# Two Helices Against a Hemerythrin Domain

The target is a hemerythrin domain-containing protein from Comamonas.

Target sequence: MNIDKFKADHLAILSGIQRLRDLTRLGVPAADEIAAALVKFSTTIRLHLAAEDKFLYPSLEKSQDPQIVAMSQRFEREMADIAQRFMAFARNWNVGAKIAADFDGFRRAANLTLKPVWDRMQQENREFYPRIEAM

Starting binder, 91 residues: MAEERRRDLEEFREMMRDAFEERKEDIKKLPPEKRKKELKLLEEIGADYIKFIQNIIKVEPPSPEEREKDRKFLKFIRKEIKEALKEIEKL

Co-folded model of the target and the binder:
């Protein structure tokens, strides 16, 4: 199965996290730019998840390898929690005034939220996607 | 057991509509001088949603029922984009 689109989405997500961290290093003056980047980044994640639900997971249900099916079910379940926490974070900090009013709170929330997203994208790139490609 | 049905595309359409409405409400709370930038971003988000749906249609042509749902969703987003652009012109 060709998963180049999903791998490209992961690169975009990893780049988006790095962009957010770089902007955050600029401090409060970047608050409006941070919020805009976060809103756009959250759109990227929403659309990536929708594409996985529409195309990737239905295709994996047809796999005759029960280990692929079991791995995909586990990954989908684990991703739901990460995605929910990220969407709540993005909603809470979606305007520059909110970030500027509590920049330390934003930084703490970002650190707690973005690392699991980063780690999961890398785990899928390292462990999940190669198995799907080898099908 | 943990095998929930996958999220239906209509559930994503509803989430996108809700996110759009929430964003519009947040923008209304901003000072007028900050709204123009946020409305431009809202228009960009809408364009991303349109592109996403159009790409799905190319890859997997919809059933008649899904086609109508796509049409209604695209009409909604296009209307929201037009409203955002009109508000930008007033600012």
């Amino acid at each position: 199965m060709n998963i180049d689109k999903f791998k490209a989405d992961h690169l975009a997500i990893l780049s988006g996290i790095q962009r957010l961290r770089d902007l955050t290093r600029l401090g409060v003056p970047a608050a409006d730019e941070i919020a805009a980047a976060l809103v756009k980044f959250s759109t990227t994640i929403r659309l990536h998840l929708a594409a996985e639900d529409k195309f990737l997971y239905p295709s994996l249900e047809k796999s005759q390898d029960p280990q692929i099916v079991a791995m995909s079910q586990r990954f989908e379940r684990e991703m739901a929690d990460i995605a929910q926490r990220f969407m709540a974070f993005a909603r809470n900090w979606n305007v520059g005034a909110k970030i500027a009013a509590d920049f330390d709170g934003f930084r703490r929330a970002a650190n707690l939220t973005l690392k699991p997203v980063w780690d999961r994208m890398q785990q899928e790139n390292r462990e999940f996607y190669p198995r799907i490609e080898a099908m | 057991m943990a095998e929930e049905r996958r999220r239906d595309l209509e559930e994503f359409r509803e989430m996108m509509r809700d996110a759009f409405e929430e964003r519009k409400e947040d923008i209304k709370k901003l000072p007028p001088e900050k709204r123009k930038k946020e409305l431009k971003l809202l228009e960009e988000i809408g364009a991303d949603y349109i592109k996403f749906i159009q790409n799905i249609i190319k890859v997997e042509p919809p059933s008649p029922e899904e086609r109508e749902k796509d049409r209604k969703f695209l009409k909604f987003i296009r209307k929201e984009i037009k409203e955002a652009l009109k508000e930008i012109e007033k600012l």

Every structure and every verdict on binding below comes from computation, not from an experiment.

## Aromatic and Aliphatic Contacts Along Both Helices

In what direction, if any, would F12->V, F52->M and V59->F together move binding to the target? Prediction: downward, by a large margin. In the starting binder, the best design so far, F12 on helix 1 rests on the target's A50, while F52 and V59 on helix 2 cover L47, A50, A51 and F55. The candidate has no settled placement. Smaller or non-aromatic side chains at 12 and 52 may fill the surface less well, but the mutations arrive together.

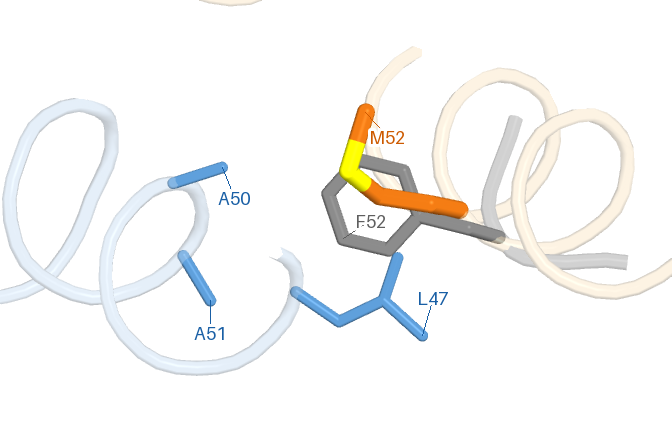
F52->M beside the target's L47, A50 and A51, with the old side chain in gray, the new one in orange and the target's residues in blue. Throughout, dashed lines are the polar contacts of just the one model drawn; the text counts only contacts that most of the models share.

Suppose someone swapped in R7->Y, E22->D and I45->L. Would that be an upgrade for binding? Prediction: no, a large downgrade. On helix 1, R7 only grazes the target's D53 and E22 pairs with R91; on helix 2, I45 sits against V39. The model now finds no reliable pose. Aspartate keeps the charge of E22 but is shorter, so it may reach R91 less easily. Which mutation matters most stays open.

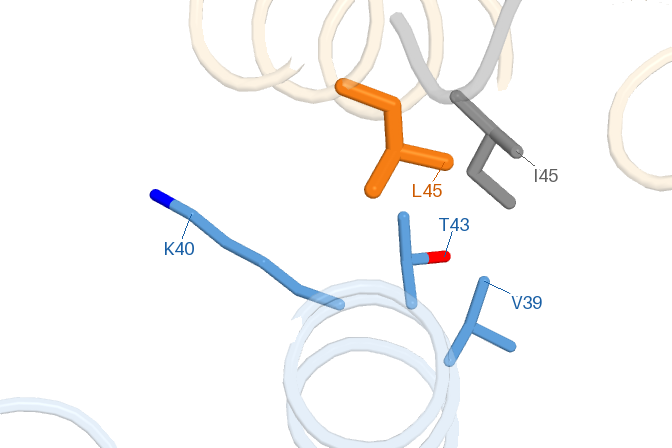
I45->L near the target's V39, K40 and T43.

Does R23->E bring about stronger binding than that of the best design so far? Prediction: no, binding weakens greatly. R23, on helix 1, lies along the target's V39 and its side chain hydrogen-bonds to the backbone of N94. With glutamate, no dependable arrangement emerges. The likely reason is that a shorter side chain of opposite charge cannot stand in for arginine here.

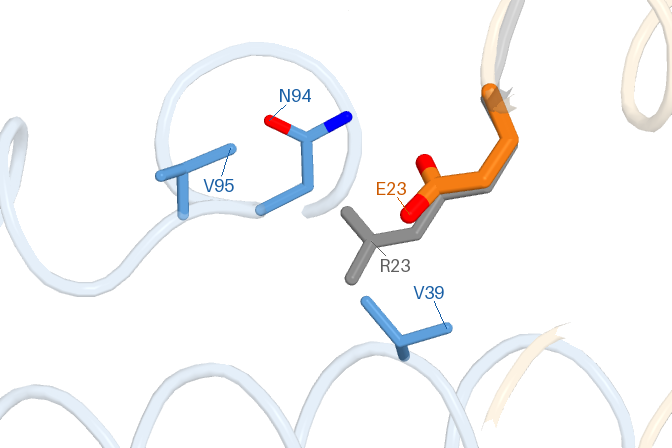
R23->E, laid onto the earlier design's pose, near the target's V39, N94 and V95.

Is the D48->W variant worse at binding the target than the best design so far? Prediction: yes, far worse. D48, on helix 2, forms a salt bridge with the target's K40. Tryptophan is bulky and uncharged, so it cannot answer that lysine's charge, which probably contributes to the loss of any clear pose.

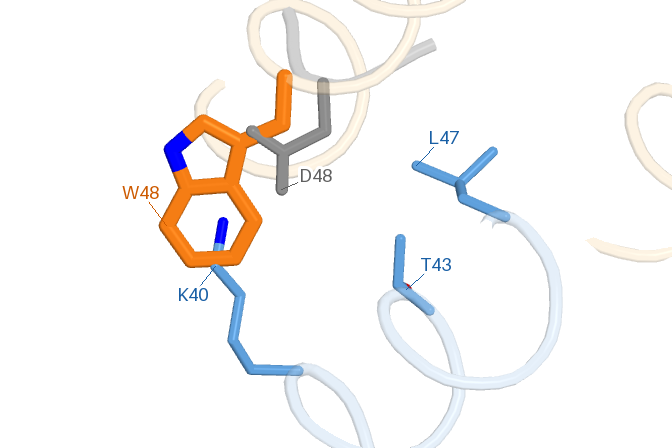
D48->W, laid onto the earlier design's pose, near the target's K40, T43 and L47.

Had the designers chosen I45->M, would the binder have held onto the target more firmly? Prediction: no, much less firmly. I45 sits mid-helix 2 against the target's V39. Methionine is also greasy, so polarity is not the issue; its longer, unbranched shape may suit the spot less well. The complex no longer resolves into one convincing pose.

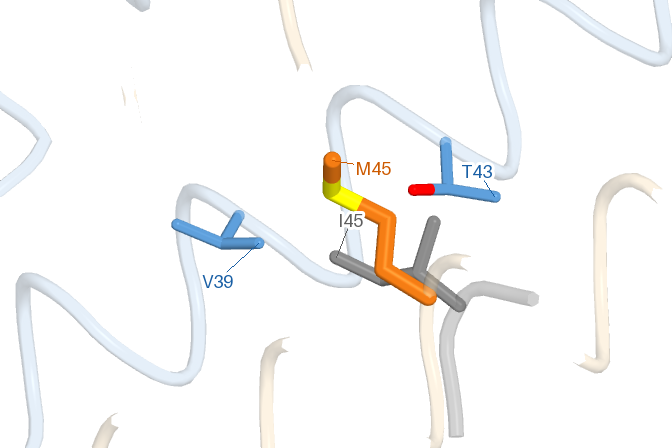
I45->M near the target's V39 and T43.

If I45->L went into the binder by itself, would the complex with the target be more or less stable? Prediction: far less stable. The V39 contact again gives way to an unresolved placement. Leucine has the same number of carbons as isoleucine, so the difference seems to lie in where the branch sits. This mutation alone is enough for a large predicted loss, though that does not clear its partners in the earlier trio.

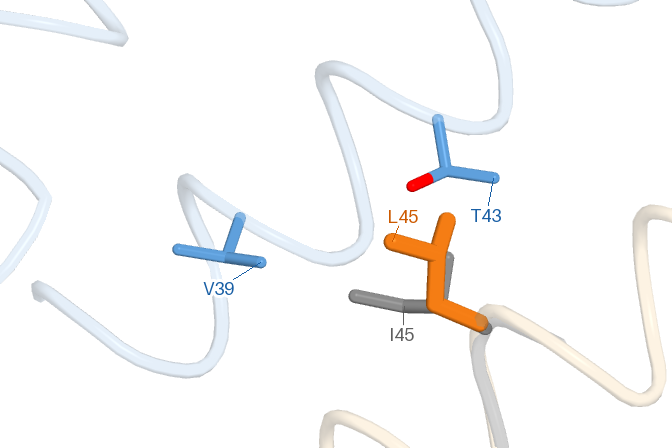
I45->L, laid onto the earlier design's pose, near the target's V39 and T43.

In what direction, if any, would A2->D, M15->K and Y49->L move binding? Prediction: sharply downward. A2, near the start of helix 1, has no steady contact with the target. M15, further along, brushes R46, and Y49 on helix 2 covers T43 and L47. None of this survives as a clear pose. A lysine at 15 would put positive charge near the target's R46, a plausible source of repulsion, but the trio cannot be untangled.

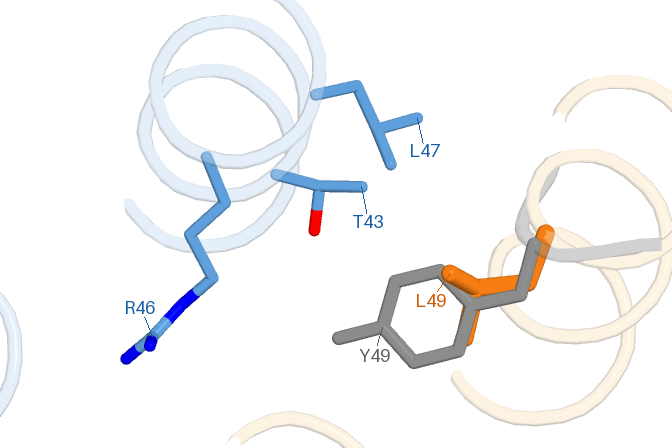
Y49->L, laid onto the earlier design's pose, near the target's T43, R46 and L47.

## Charged Partners and Their Neighbors

Suppose someone swapped in A2->Q, R23->I and D48->H. Would that be an upgrade? Prediction: no, a downgrade. Q2 still finds no steady partner. I23 keeps the target's V39 but drops the hydrogen bond to N94, and H48 trades the K40 salt bridge for faint touches on T44 and L47. The binder shifts: E11 now pairs with K54, while R6 loses E61 and E22 loses R91. Swapping charged side chains for ones that cannot make the same pairings may explain part of this.

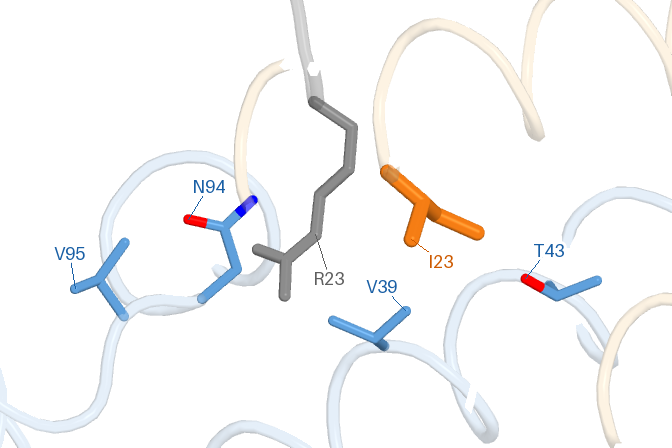
R23->I near the target's V39, T43, N94 and V95.

Does F52->M, now alone, bring about stronger binding than that of the best design so far? Prediction: no, binding weakens greatly. F52 covers the target's L47, A50 and A51 from helix 2, and with methionine the model cannot place the binder with confidence. Losing the flat aromatic ring is the likely cost.

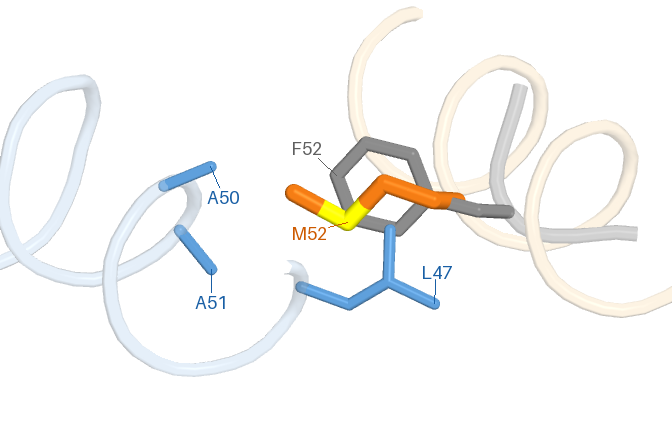
F52->M near the target's L47, A50 and A51.

Is the F12->R, F52->R, V59->R variant worse at binding the target? Prediction: yes, far worse. Three greasy side chains facing A50, L47, A51 and F55 all become positively charged, and no credible pose remains. Charge is poorly matched to a greasy surface, and the target's K54 is close by, though the three changes cannot be ranked.

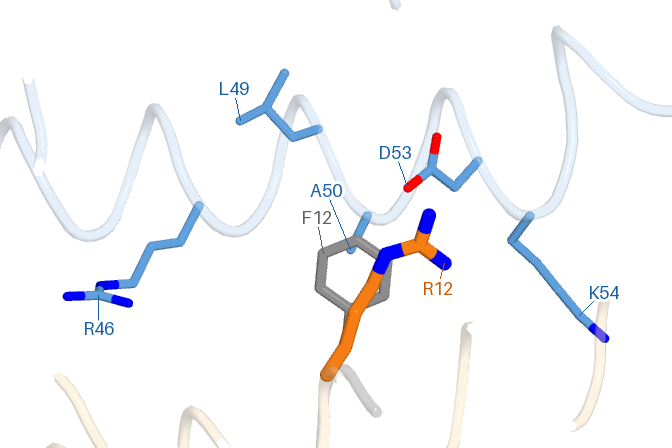
F12->R, laid onto the earlier design's pose, near the target's R46, L49, A50, D53 and K54.

Had the designers chosen L41->H, would the binder have held on more firmly? Prediction: no, less firmly. L41, early in helix 2, rests on the target's A36 and V39; H41 only skims A36. Nearby, K34 gains contact with D32, but D48 loses its salt bridge with K40. Histidine is more polar than leucine, which probably suits this greasy patch less.

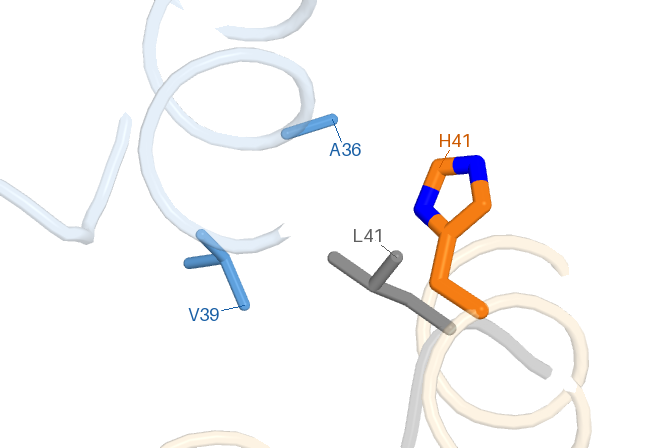
L41->H near the target's A36 and V39.

## The C-Terminal Half of Helix 2

If Y49->I, N55->E and V59->L went into the binder, would the complex be more or less stable? Prediction: far more stable, so all three carry forward in a new best design. I49 keeps the target's T43 but gives up L47. E55, where asparagine had no steady partner, now forms a salt bridge with K5, despite sitting near the like-charged D9. L59 reaches F6 as well as F55. The binder also shifts, so that D8 pairs with K54 while R6 lets go of P58 and E61. Opposite charges at E55 and K5 offer a sensible partial reason, but the credit belongs to the group.

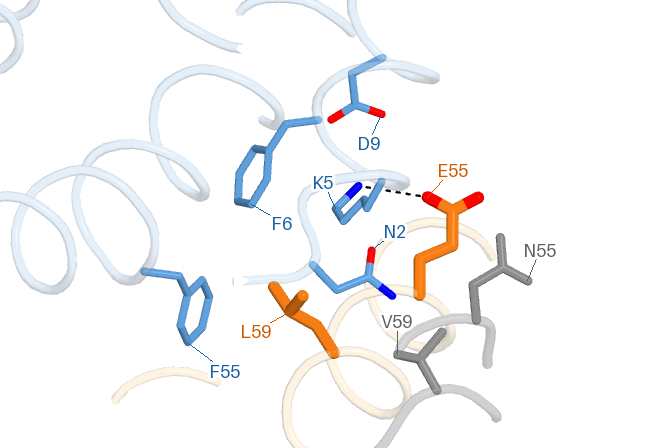
V59->L and N55->E near the target's N2, K5, F6, D9 and F55, with the old binder laid onto the new pose.

## Helix 1 Against R46 and L47

In what direction, if any, would F12->I, M15->G and R23->Y move binding from this new reference? Prediction: steeply downward. F12 now touches the target's A50, K54 and F55, but I12 keeps only A50. M15 covers R46, L47 and A50, while G15 barely meets R46. Y23 holds V39 and touches N94 without arginine's hydrogen bond to its backbone. Less side chain at 12 and 15 means less surface covered, a likely factor in a bundle that cannot be split.

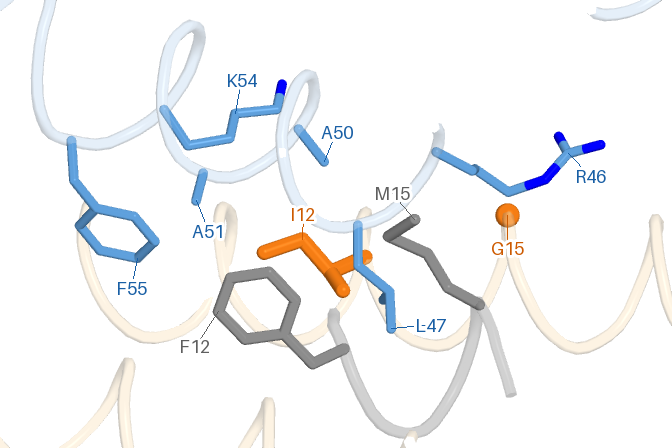
F12->I and M15->G near the target's R46, L47, A50, A51, K54 and F55.

Suppose someone swapped in M15->I alone. Would that be an upgrade? Prediction: yes, an upgrade, and the mutation carries forward. I15 stays on the target's R46 and L47, though it leaves A50. F12 gains A51 and F52 gains H48, while L59 loses F55. Isoleucine remains greasy in a more compact form, which may let its neighbors settle closer.

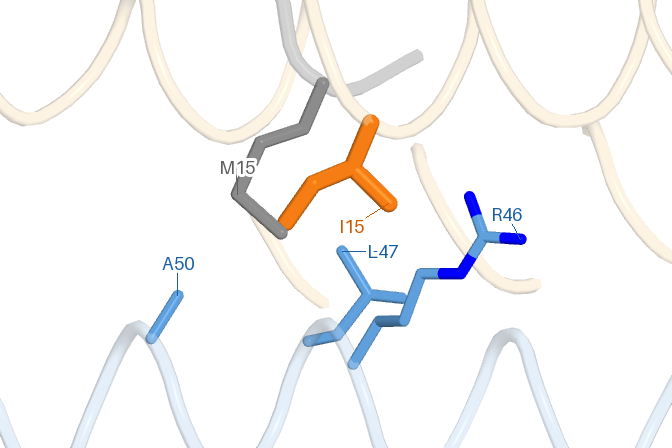
M15->I near the target's R46, L47 and A50.

## Edges of the Interface

Does E38->R bring about stronger binding than that of the best design so far? Prediction: no, binding weakens. Position 38, near the start of helix 2, has no steady target contact before or after. Yet the pose shifts: K37 pairs with D32, while E11 loses its salt bridge with K54 and F12 leaves A50. The contacts show what changes, not why a side chain so far from the target triggers it.

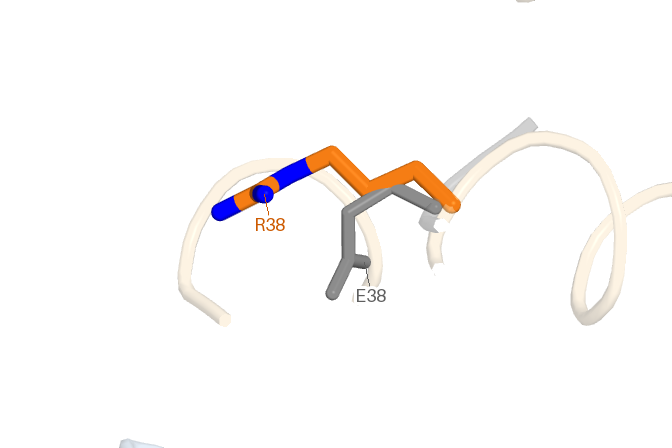
E38->R, with no target residue close enough to be drawn.

Is the D8->N, R23->E, D26->I variant worse at binding? Prediction: no, it is about equivalent, so the reference stands. On helix 1, N8 keeps contact with the target's K54 and adds F55 but loses the salt bridge. E23 keeps V39 without the hydrogen bond to N94, and I26 swaps its own hydrogen bond to N94 for simple contact. Removing the acid at 26 may ease repulsion with the new one at 23.

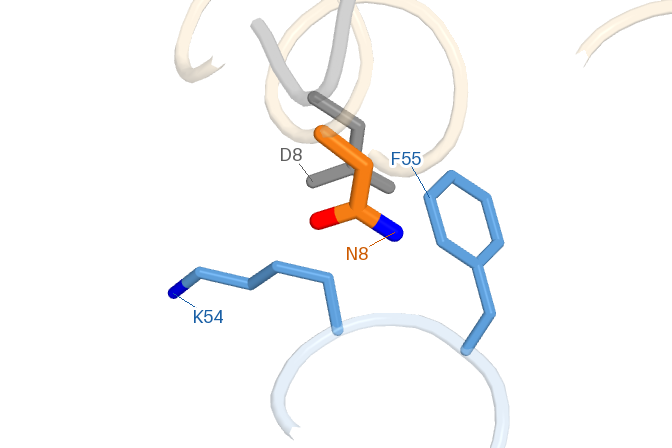
D8->N near the target's K54 and F55.

Had the designers chosen F20->L, D26->I and K37->L, would the binder have held on more firmly? Prediction: no, about as firmly as before; nothing carries forward. Position 20 has no steady target contact either way, L37 just grazes D32, and I26 only brushes N94 and V95. L59 regains F55 while I45 loses T43. Small gains and losses may simply cancel.

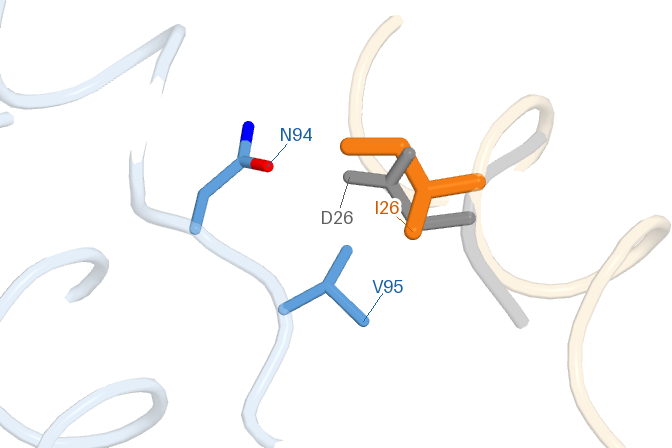
D26->I near the target's N94 and V95.

## The Two Phenylalanines and R23

If F12->M, R23->I and F52->R went into the binder, would the complex be more or less stable? Prediction: far less stable. In the best design so far, F12 covers the target's L47, A50, A51 and F55, and F52 covers K5, L47, H48 and A51. The candidate yields no firm pose. An arginine at 52 would sit near the positive K5, a likely clash of charge, though the other two mutations may also contribute.

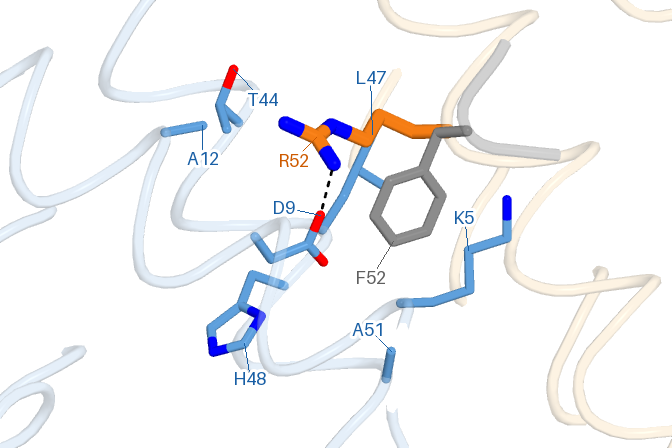
F52->R near the target's K5, D9, A12, T44, L47, H48 and A51.

In what direction, if any, would R23->E alone move binding? Prediction: downward, by a large margin. E23 still touches the target's V39 but loses the hydrogen bond to the backbone of N94. That loss may matter, yet the same mutation was level alongside D8->N and D26->I, so its predicted cost depends on its surroundings.

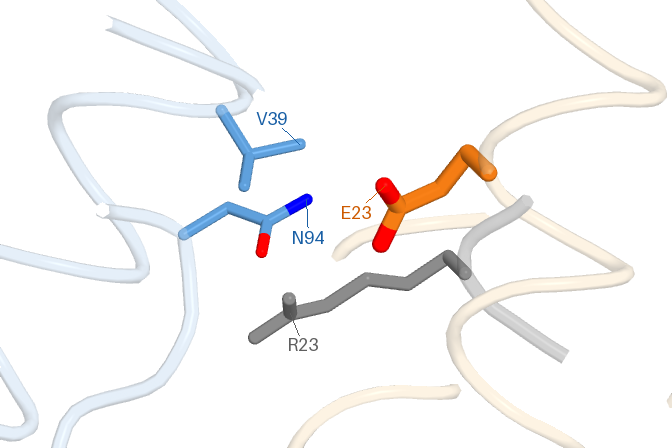
R23->E near the target's V39 and N94.

The overall best therefore carries M15->I, Y49->I, N55->E and V59->L, and is predicted to bind far better than the start.

Final binder: MAEERRRDLEEFREIMRDAFEERKEDIKKLPPEKRKKELKLLEEIGADIIKFIQEIIKLEPPSPEEREKDRKFLKFIRKEIKEALKEIEKL

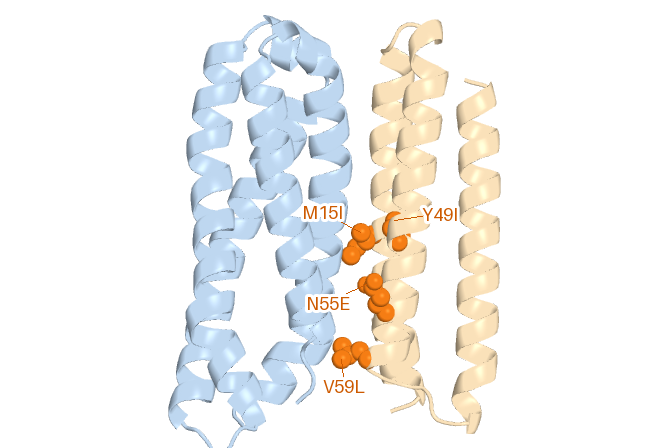
The whole final complex, with the target in pale blue, the binder in pale orange and the side chains that differ from the start as orange spheres.

## What This Target Wants From a Binder

The predictions favor a greasy stripe flanked by charge. F52 should stay aromatic: methionine alone is costly, and arginine fails in groups. F12 looks similar, though every replacement there came with others. I45 tolerates neither leucine nor methionine, and L41 should stay greasy rather than become histidine. At 15, isoleucine beats methionine, while glycine and lysine appear only in losing groups. Isoleucine at 49 and leucine at 59 belong to a winning trio, so their separate worth is unknown.

Around the stripe, the target's lysines call for acids: D48 and E44 facing K40, D8 and E11 facing K54, and E55 facing K5. Tryptophan at 48 is predicted to be costly; the salt bridge at 8 can go in the right company. R23 is best kept unless its neighbors change too, while D26 looks replaceable in the two groups tested. Avoid positive charge on the greasy stripe, and do not assume that a residue without contacts, such as E38, is free to change.